Designing a nanobody against a DUF5659 domain-containing protein

The target is a DUF5659 domain-containing protein, and the binder is a nanobody; each chain is numbered sequentially from its first residue.

Target sequence: MITNDSEYIQLDDTNNYFYSHDIGLIAYLLCKNFEVFSLDKTVKNKVLFIMKRKKNKSIDKAVKQYWDCKTCVDAQNFFNQLKRLKNQIFSA

Starting nanobody, the first reference: EVQLVESGGGLVQAGESLRLSCAASGSLFYIVSVGWYRQPPGKQREGVAAIYIDGITGYAESVKGRFAISKANAKNTVYLQMNSLRPEDTAVYYCKVRALYDSYWGQGTQVTVSS

In silico complex, binder last:
């Protein structure tokens, strides 16, 4: 079973994940079908969101479009995603 | 494999300062955050301060302006500078390192602030 190599599966480095504290950006990215991998809630008023990068869809381009105000999302979907994220922050 | 050792706790008077240290040893990969928690007597453990992978720091409202978290990358050490200590800061302080899939905790160090 175990060879001379390490037995634990080593995760990809930070190139496979995107990190942000901006809940509005994260809600927008959810509307664009990106996925939250995890939340780091060490300090409840400064949560780090960890998003999974996709090989065929650049999260960096989506983020640039958000800050450039060159994108649109459905308003109800955005509100629902934001509400869902807030619930995740304050859940146990 | 991974060990976290806290130091710097003790008994101090209100208004004094302490500096806590957390030295990490072993193989630590893909660190998302490092931080400090505390557990006051008879209360639940609560987050106090964190440094995230992007370098941003966060503080609980009860310590903001009095506590400062920092790190020395060359020493794999995280510090918590605690100034203007109050009796309410009395607690066991724990260091925590979070990786993508795992979290590691130190043994805790007692901080007691007398009035």
């Amino acid at each position: 079973m175990i060879t001379n190599d390490s037995e634990y599966i080593q995760l990809d480095d930070t190139n496979n994940y995107f990190y942000s504290h901006d809940i509005g950006l994260i809600a927008y990215l959810l509307c664009k079908n990106f996925e939250v991998f995890s939340l780091d809630k060490t300090v409840k008023n400064k949560v780090l969101f960890i998003m999974k990068r996709k090989k065929n869809k650049s999260i960096d381009k989506a983020v640039k479009q958000y800050w450039d105000c060159k994108t649109c999302v459905d308003a109800q979907n955005f509100f629902n995603q934001l509400k869902r994220l807030k619930n995740q922050i304050f859940s146990a | 494999e991974v060990q976290l050792v806290e130091s710097g706790g003790g008994l101090v008077q209100a208004g004094e300062s302490l500096r806590l240290s957390c030295a990490a040893s072993g193989s630590l990969f893909y660190i998302v955050s490092v931080g400090w928690y505390r557990q006051p007597p008879g209360k639940q453990r609560e987050g106090v301060a964190a440094i995230y992978i992007d370098g941003i720091t966060g503080y609980a409202e009860s310590v903001k302006g009095r506590f400062a978290i920092s790190k020395a990358n060359a020493k794999n050490t995280v510090y918590l500078q605690m100034n203007s200590l109050r009796p309410e800061d009395t607690a066991v302080y724990y260091c925590k390192v979070r990786a993508l899939y795992d979290s590691y905790w130190g043994q805790g160090t007692q901080v007691t602030v007398s009035s």

Structures and binding effects here are inferred by computation, not observed in experiments.

Problem: In CDR2, Ala50 packs on the target's Thr42, while Gly58 only grazes Val43 and Lys46. What happens if both become leucine, A50L with G58L?

Solution: The pair is predicted to be severely damaging, and the reference stays as it was. The model finds no dependable placement for either leucine. Both substitutions add bulk where the binder had very small residues, so crowding is a plausible cause, though the two are not separated.

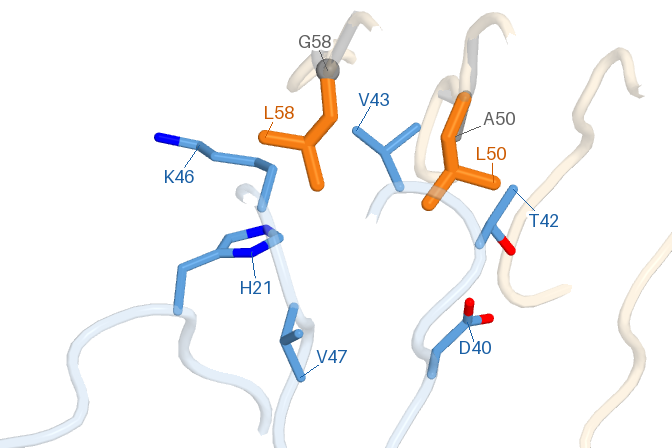
A50L and G58L near target Thr42, Val43 and Lys46, with old side chains gray, new ones orange and target residues blue. Each close-up shows one of several predicted models, with close polar atoms joined by dashes; the discussion ignores those that don't recur across predictions.

Problem: Ile53, also in CDR2, packs on the target's Tyr19. Can a larger aromatic do that job, in I53F, while Gly58 beside Val43 and Lys46 becomes isoleucine, G58I?

Solution: This candidate is predicted to be harmful, so the reference is unchanged. Neither new side chain has a reliable modelled position. Phenylalanine could in principle stack on Tyr19, but both substitutions enlarge the side chain, and lack of room may outweigh that.

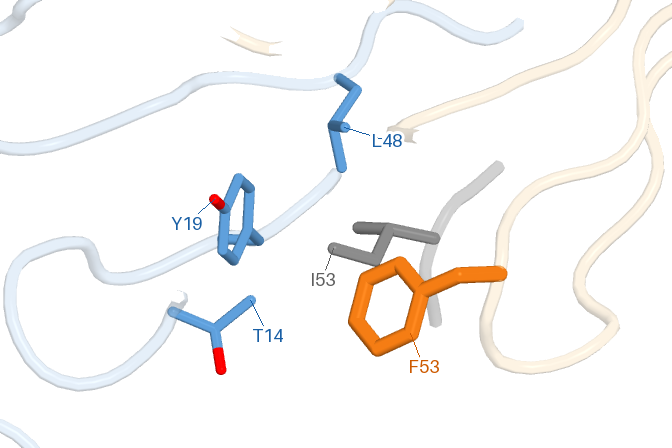
I53F near target Thr14, Tyr19 and Leu48.

Problem: Phe29 in CDR1 lightly brushes the target's Gln10, and Ile56 in CDR2 packs on His21. How do F29N and I56Y fare together?

Solution: They are predicted to be damaging, and the reference is kept. The model gives no trustworthy contacts for Asn29 or Tyr56. Tyrosine is bulkier than isoleucine and may sit poorly beside His21, but the contacts do not settle the matter.

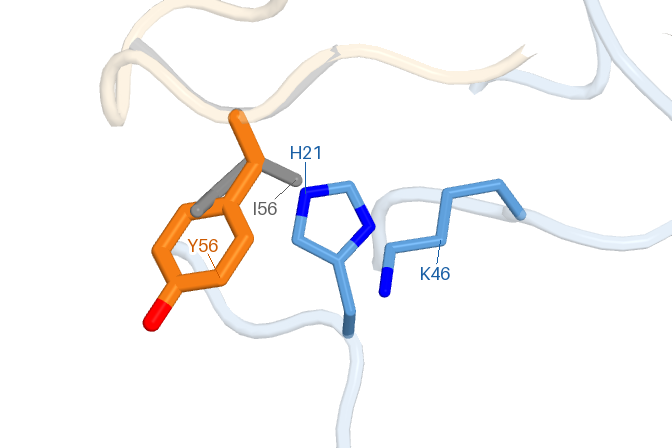
I56Y near target His21 and Lys46.

Problem: Ser33 in CDR1 hydrogen-bonds to the target's Asp40. Tyr52 in CDR2 packs on His21, Asp40, Lys46 and Leu48, and its side chain hydrogen-bonds to the backbone of Lys46. What do S33K and Y52S do?

Solution: A large loss is predicted, making this pair strongly harmful; the reference does not move. The new interface cannot be modelled with confidence. Lysine's charge should suit Asp40, so charge alone does not explain the result. The loss of the broad ring at position 52 is a likelier contributor.

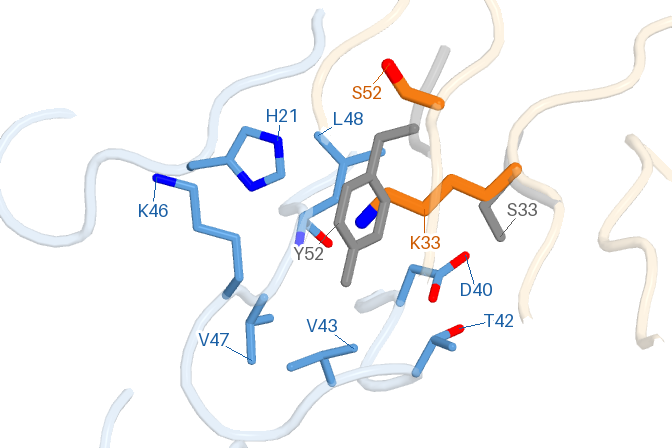
S33K and Y52S near target Asp40, His21, Lys46 and Leu48.

Problem: Asp54 in CDR2 hydrogen-bonds to the target's His21, on which its neighbor Ile56 packs. What if D54A removes the polar group while I56M keeps a greasy side chain?

Solution: The candidate is predicted to be damaging, and the reference remains in place. No firm contacts can be assigned to either new residue. Alanine's side chain cannot hydrogen-bond to His21, which may account for part of the loss, but I56M could also contribute.

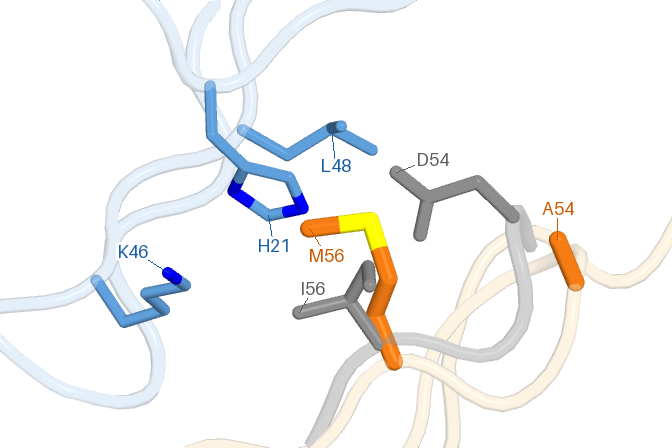
D54A and I56M near target His21, Lys46 and Leu48.

Problem: Tyr30 in CDR1 packs on the target's Gln10, Leu11, Asp12 and Asp13, and Tyr101 in CDR3 packs on Phe37. What follows from Y30D and Y101F?

Solution: The pair is predicted to be helpful and becomes the new reference. Asp30 hydrogen-bonds to both the backbone and the side chain of Thr14, although it sits near the like-charged Asp13. Phe101 still packs on Phe37. The binder shifts: Ala24 and Ile31 gain contacts with Ile9, Leu11 and Asp12, while Val32 loses Ile50. The new polar contacts at Thr14 may help, but the gain belongs to the pair.

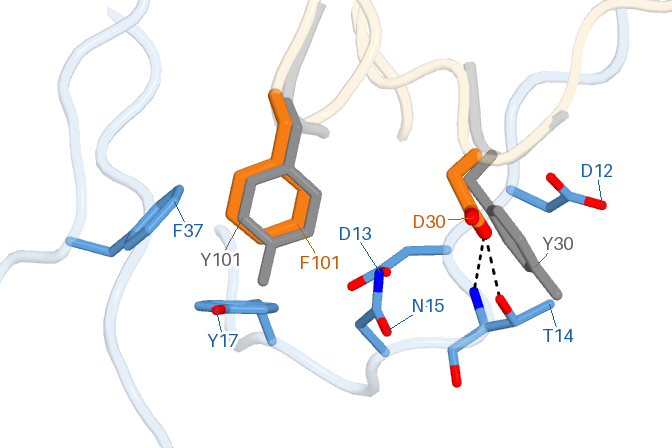
Y30D and Y101F near target Asp13, Thr14 and Phe37.

Problem: In this reference, Phe29 barely reaches the target's Asn4, and Ile56 packs on His21 and Lys46. What is the effect of F29S with I56E?

Solution: This combination is predicted to be highly advantageous, and it is the new reference. Glu56 still packs on His21 and Lys46 and adds a salt bridge to Lys46. Ser29 makes no lasting contact, and the recent contacts of Ala24 and Ile31 disappear. Opposite charges at Glu56 and Lys46 are the likely benefit, though F29S was not tested alone.

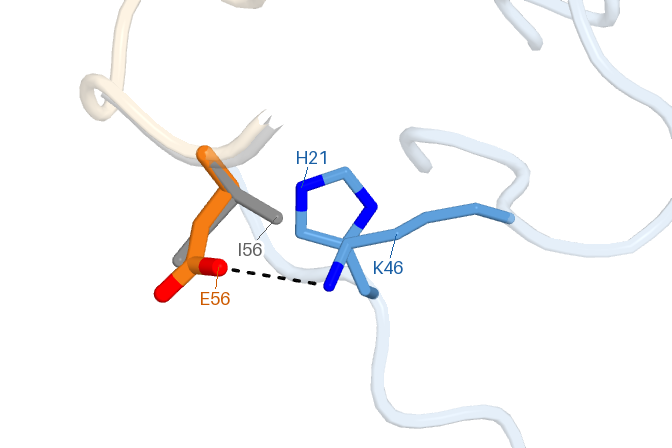
I56E near target His21 and Lys46.

Problem: Tyr52 packs on the target's His21, Asp40, Lys46 and Leu48 and hydrogen-bonds to the backbone of Lys46. Tyr59 hydrogen-bonds to Asn45 through its own backbone. Are their side chains needed in full, or will Y52F and Y59A do?

Solution: Both are predicted to be tolerated, with about the same result, and the reference is left as it stands. Phe52 keeps all the packing but loses the hydrogen bond, and Ala59 keeps its backbone bond to Asn45. The aromatic ring at 52 seems to matter more than its hydroxyl.

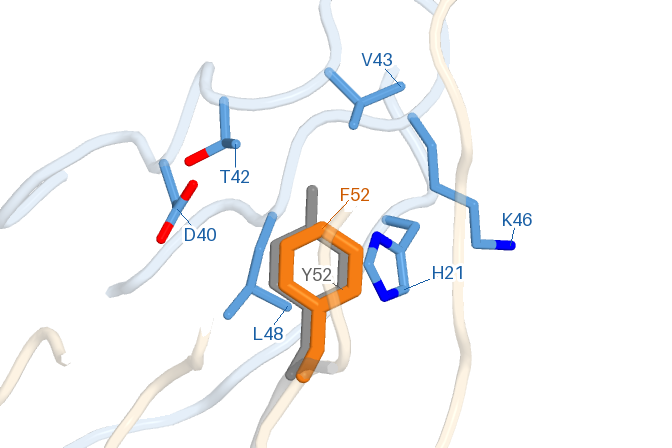
Y52F near target His21, Asp40, Lys46 and Leu48.

Problem: Thr57 lies lightly against the target's Lys46, and Gly58 touches Val43 and Lys46 just as lightly. What do T57E and G58Y bring?

Solution: The candidate is predicted to be very harmful, so the reference holds. Neither residue has a dependable modelled contact. A glutamate near Lys46 looks favorable by charge, so that substitution does not explain the drop. Tyrosine's bulk in place of glycine may be the problem.

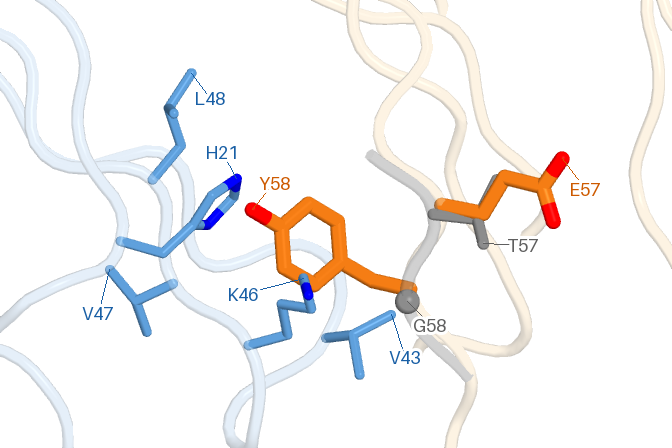
T57E and G58Y near target Val43 and Lys46.

Problem: Ser33 hydrogen-bonds to the target's Asp40, and Glu56 forms a salt bridge with Lys46 while packing on His21. What happens with S33D and E56K?

Solution: The two together are predicted to be severely damaging, and the reference is retained. The model loses a confident placement. Each substitution sets a charge against its like, aspartate near Asp40 and lysine near Lys46, so repulsion is a reasonable inference.

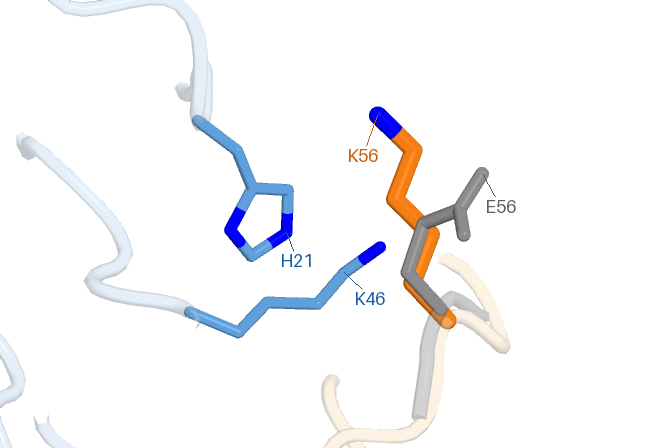
E56K near target Lys46 and His21.

Problem: Ile53 now packs on the target's Thr14 and Tyr19, and Gly58 still only skims Val43 and Lys46. Would smaller polar residues serve, in I53T and G58S?

Solution: They are predicted to be strongly damaging, and the reference is not replaced. No credible contacts remain for either position. Threonine is more polar than isoleucine and offers less greasy surface to Tyr19, which may weaken the packing; the share due to G58S is unknown.

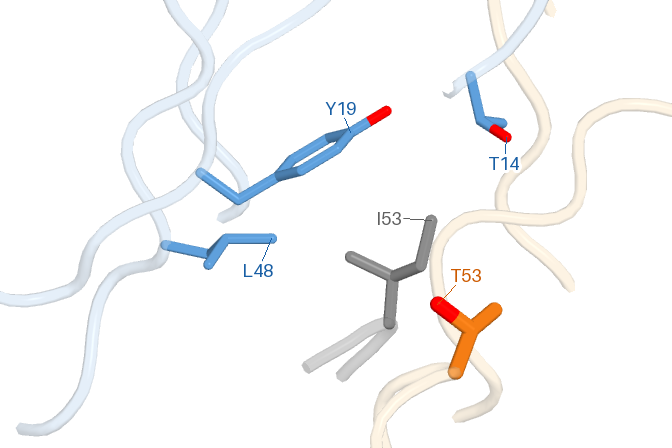
I53T near target Thr14 and Tyr19.

Problem: Arg98 in CDR3 packs on the target's Asp40 and forms a salt bridge with it, and also hydrogen-bonds to Ser38 and the backbone of Leu39. Ala50 packs on Thr42. What do R98L and A50V change?

Solution: The pair is predicted to be harmful, and the reference stands. Val50 still packs on Thr42, but Leu98 only packs on Asp40. Leucine has neither the charge nor the polar groups to replace arginine's other contacts, a likely reason for the loss.

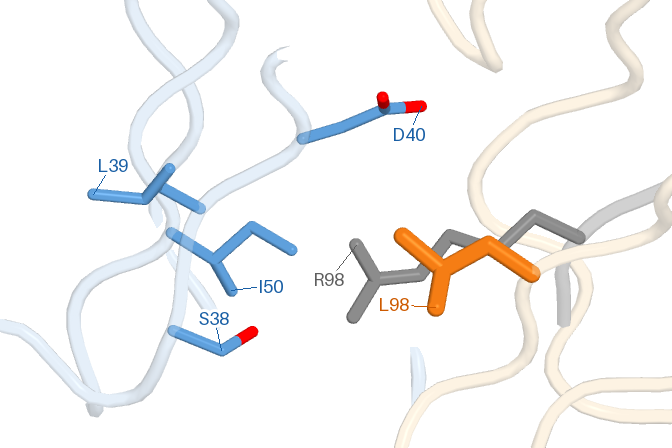
R98L near target Asp40, Ser38 and Leu39.

Problem: Ile53 packs on the target's Thr14 and Tyr19, and Glu56 pairs with Lys46 and packs on His21. How much is lost if both are trimmed, in I53V and E56G?

Solution: A great deal: the candidate is predicted to be highly damaging, and the reference persists. Val53 packs on Leu11, Asp12 and Tyr19, while Gly56 hardly meets Lys46. Leu28 and Asp30 gain contacts with Ile9 and Gln10, which evidently do not compensate. The missing salt bridge is a probable factor.

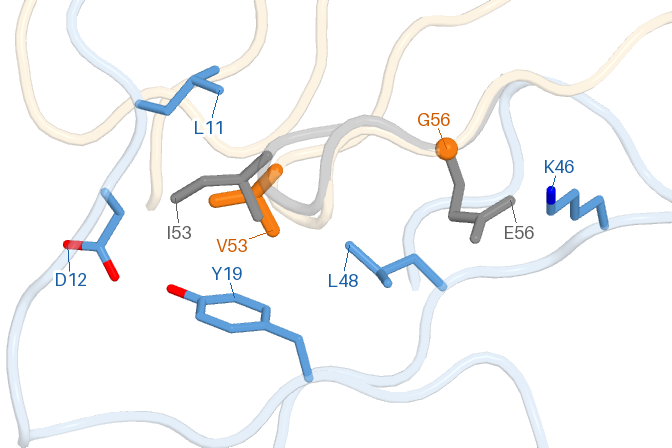
I53V and E56G near target Leu11, Asp12, Tyr19 and Lys46.

Problem: Leu100 in CDR3 packs on the target's Thr14 and Tyr17, and Glu56 holds its salt bridge with Lys46. What do L100T and E56Y do?

Solution: They are predicted to be severely harmful, leaving the reference in force. The modelled interface becomes unreliable. Threonine is smaller and more polar than leucine, and tyrosine lacks glutamate's negative charge, so both packing and charge pairing may suffer.

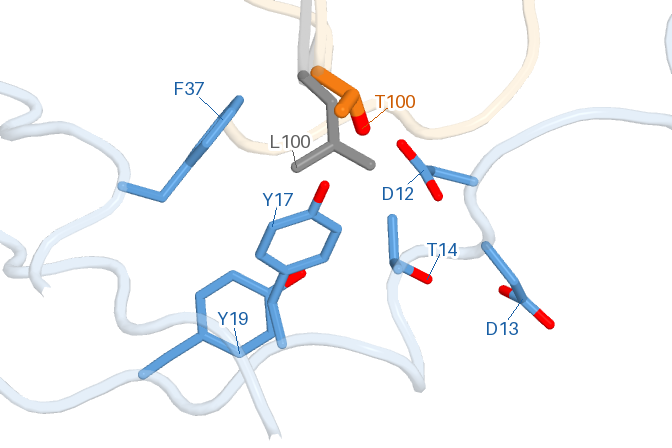
L100T near target Thr14 and Tyr17.

Problem: Asp30 hydrogen-bonds to the backbone of the target's Thr14, and Phe101 packs on Phe37. Can D30G and F101R stand in for them?

Solution: The substitutions are predicted to be damaging, and the reference is again kept. Gly30 has no steady contact with the target, whereas Arg101 still packs on Phe37. Glycine has no side chain to bond to Thr14, which may explain part of the loss.

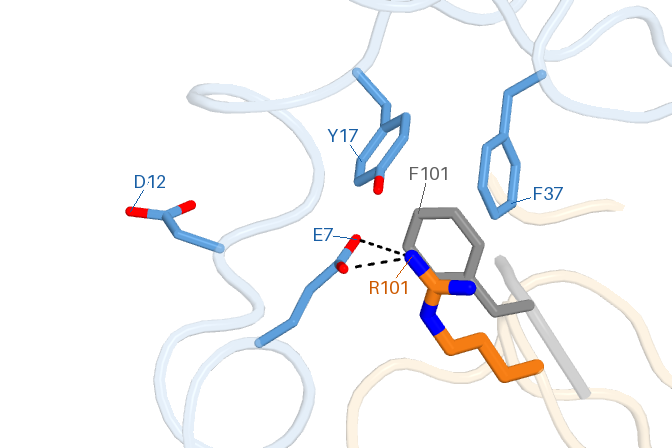
F101R near target Phe37, Asp12 and Tyr17.

Problem: Arg98 bonds to the target's Ser38, Leu39 and Asp40, and Phe101 packs on Phe37. What becomes of this region with R98P and F101I?

Solution: The candidate is predicted to be extremely damaging, and the reference stays. Pro98 only packs on Asp40, and Ile101 has no steady contact. The binder shifts, and Tyr52, Asp54 and Glu56 lose contacts with Asp40 or His21, despite new packing by Asp30, Ser33 and Ile53. Losing arginine's charge is a likely contributor.

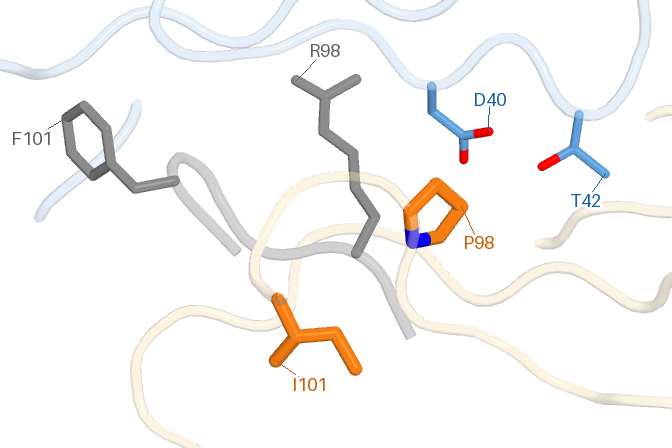
R98P and F101I after the binder shifts, with target Asp40 and Thr42.

Problem: Ser33 hydrogen-bonds to the target's Asp40. Tyr52 packs on His21, Asp40, Lys46 and Leu48 and bonds to the backbone of Lys46. What do S33T and Y52F achieve together?

Solution: They are predicted to be advantageous and form the new reference. Thr33 keeps the hydrogen bond and also packs on Asp40. Phe52 packs on His21, Lys46 and Leu48, without Tyr52's hydrogen bond. Thr57 gains a backbone bond to Lys46, while Glu56 no longer packs on His21. Threonine's extra methyl group may add useful contact at Asp40.

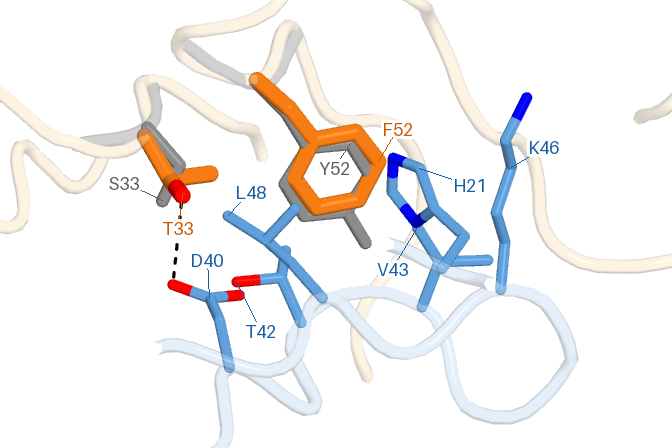
S33T and Y52F near target Asp40, His21, Lys46 and Leu48.

The overall best is this latest reference, predicted to be far better than the start. It carries F29S, Y30D, S33T, Y52F, I56E and Y101F.

Final nanobody: EVQLVESGGGLVQAGESLRLSCAASGSLSDIVTVGWYRQPPGKQREGVAAIFIDGETGYAESVKGRFAISKANAKNTVYLQMNSLRPEDTAVYYCKVRALFDSYWGQGTQVTVSS

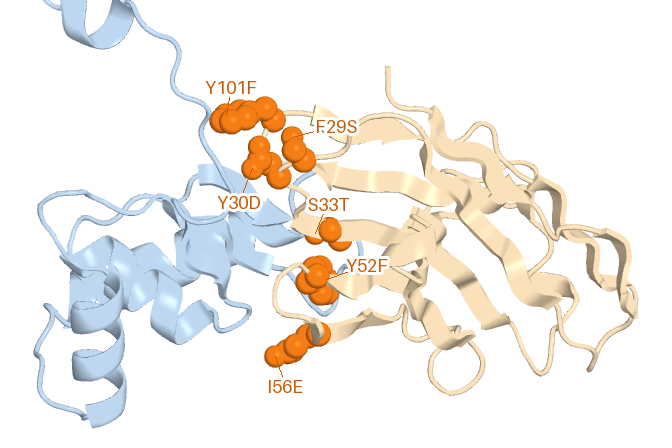
The whole final complex, with the target pale blue, the binder pale orange and the changed side chains as orange spheres.

What does this target want from a binder? The predictions favor charge matched to its charged residues: Arg98 for Asp40, and Glu56 for Lys46. Every replacement of either came in a losing pair, so the cost of each alone is uncertain. At 33, a small hydroxyl residue beside Asp40 is favored; lysine and aspartate both appear in strongly harmful pairs. At 30, aspartate reaching Thr14 looks useful, and glycine does not replace it.

Greasy contacts matter too. The predictions favor an aromatic ring at 52, where phenylalanine serves as well as tyrosine, and phenylalanine at 101 against Phe37. They also favor keeping Ile53 near Thr14 and Tyr19, and Leu100 near Thr14 and Tyr17. Asp54, bonded to His21, is best kept. Ala50 and Gly58 are best left small: no substitution at either belongs to a successful candidate, though none was tried alone. The side chain at 59 appears dispensable. Above all, avoid like charges facing Asp40 or Lys46, and avoid giving up Arg98 or Glu56 for residues that cannot form their salt bridges.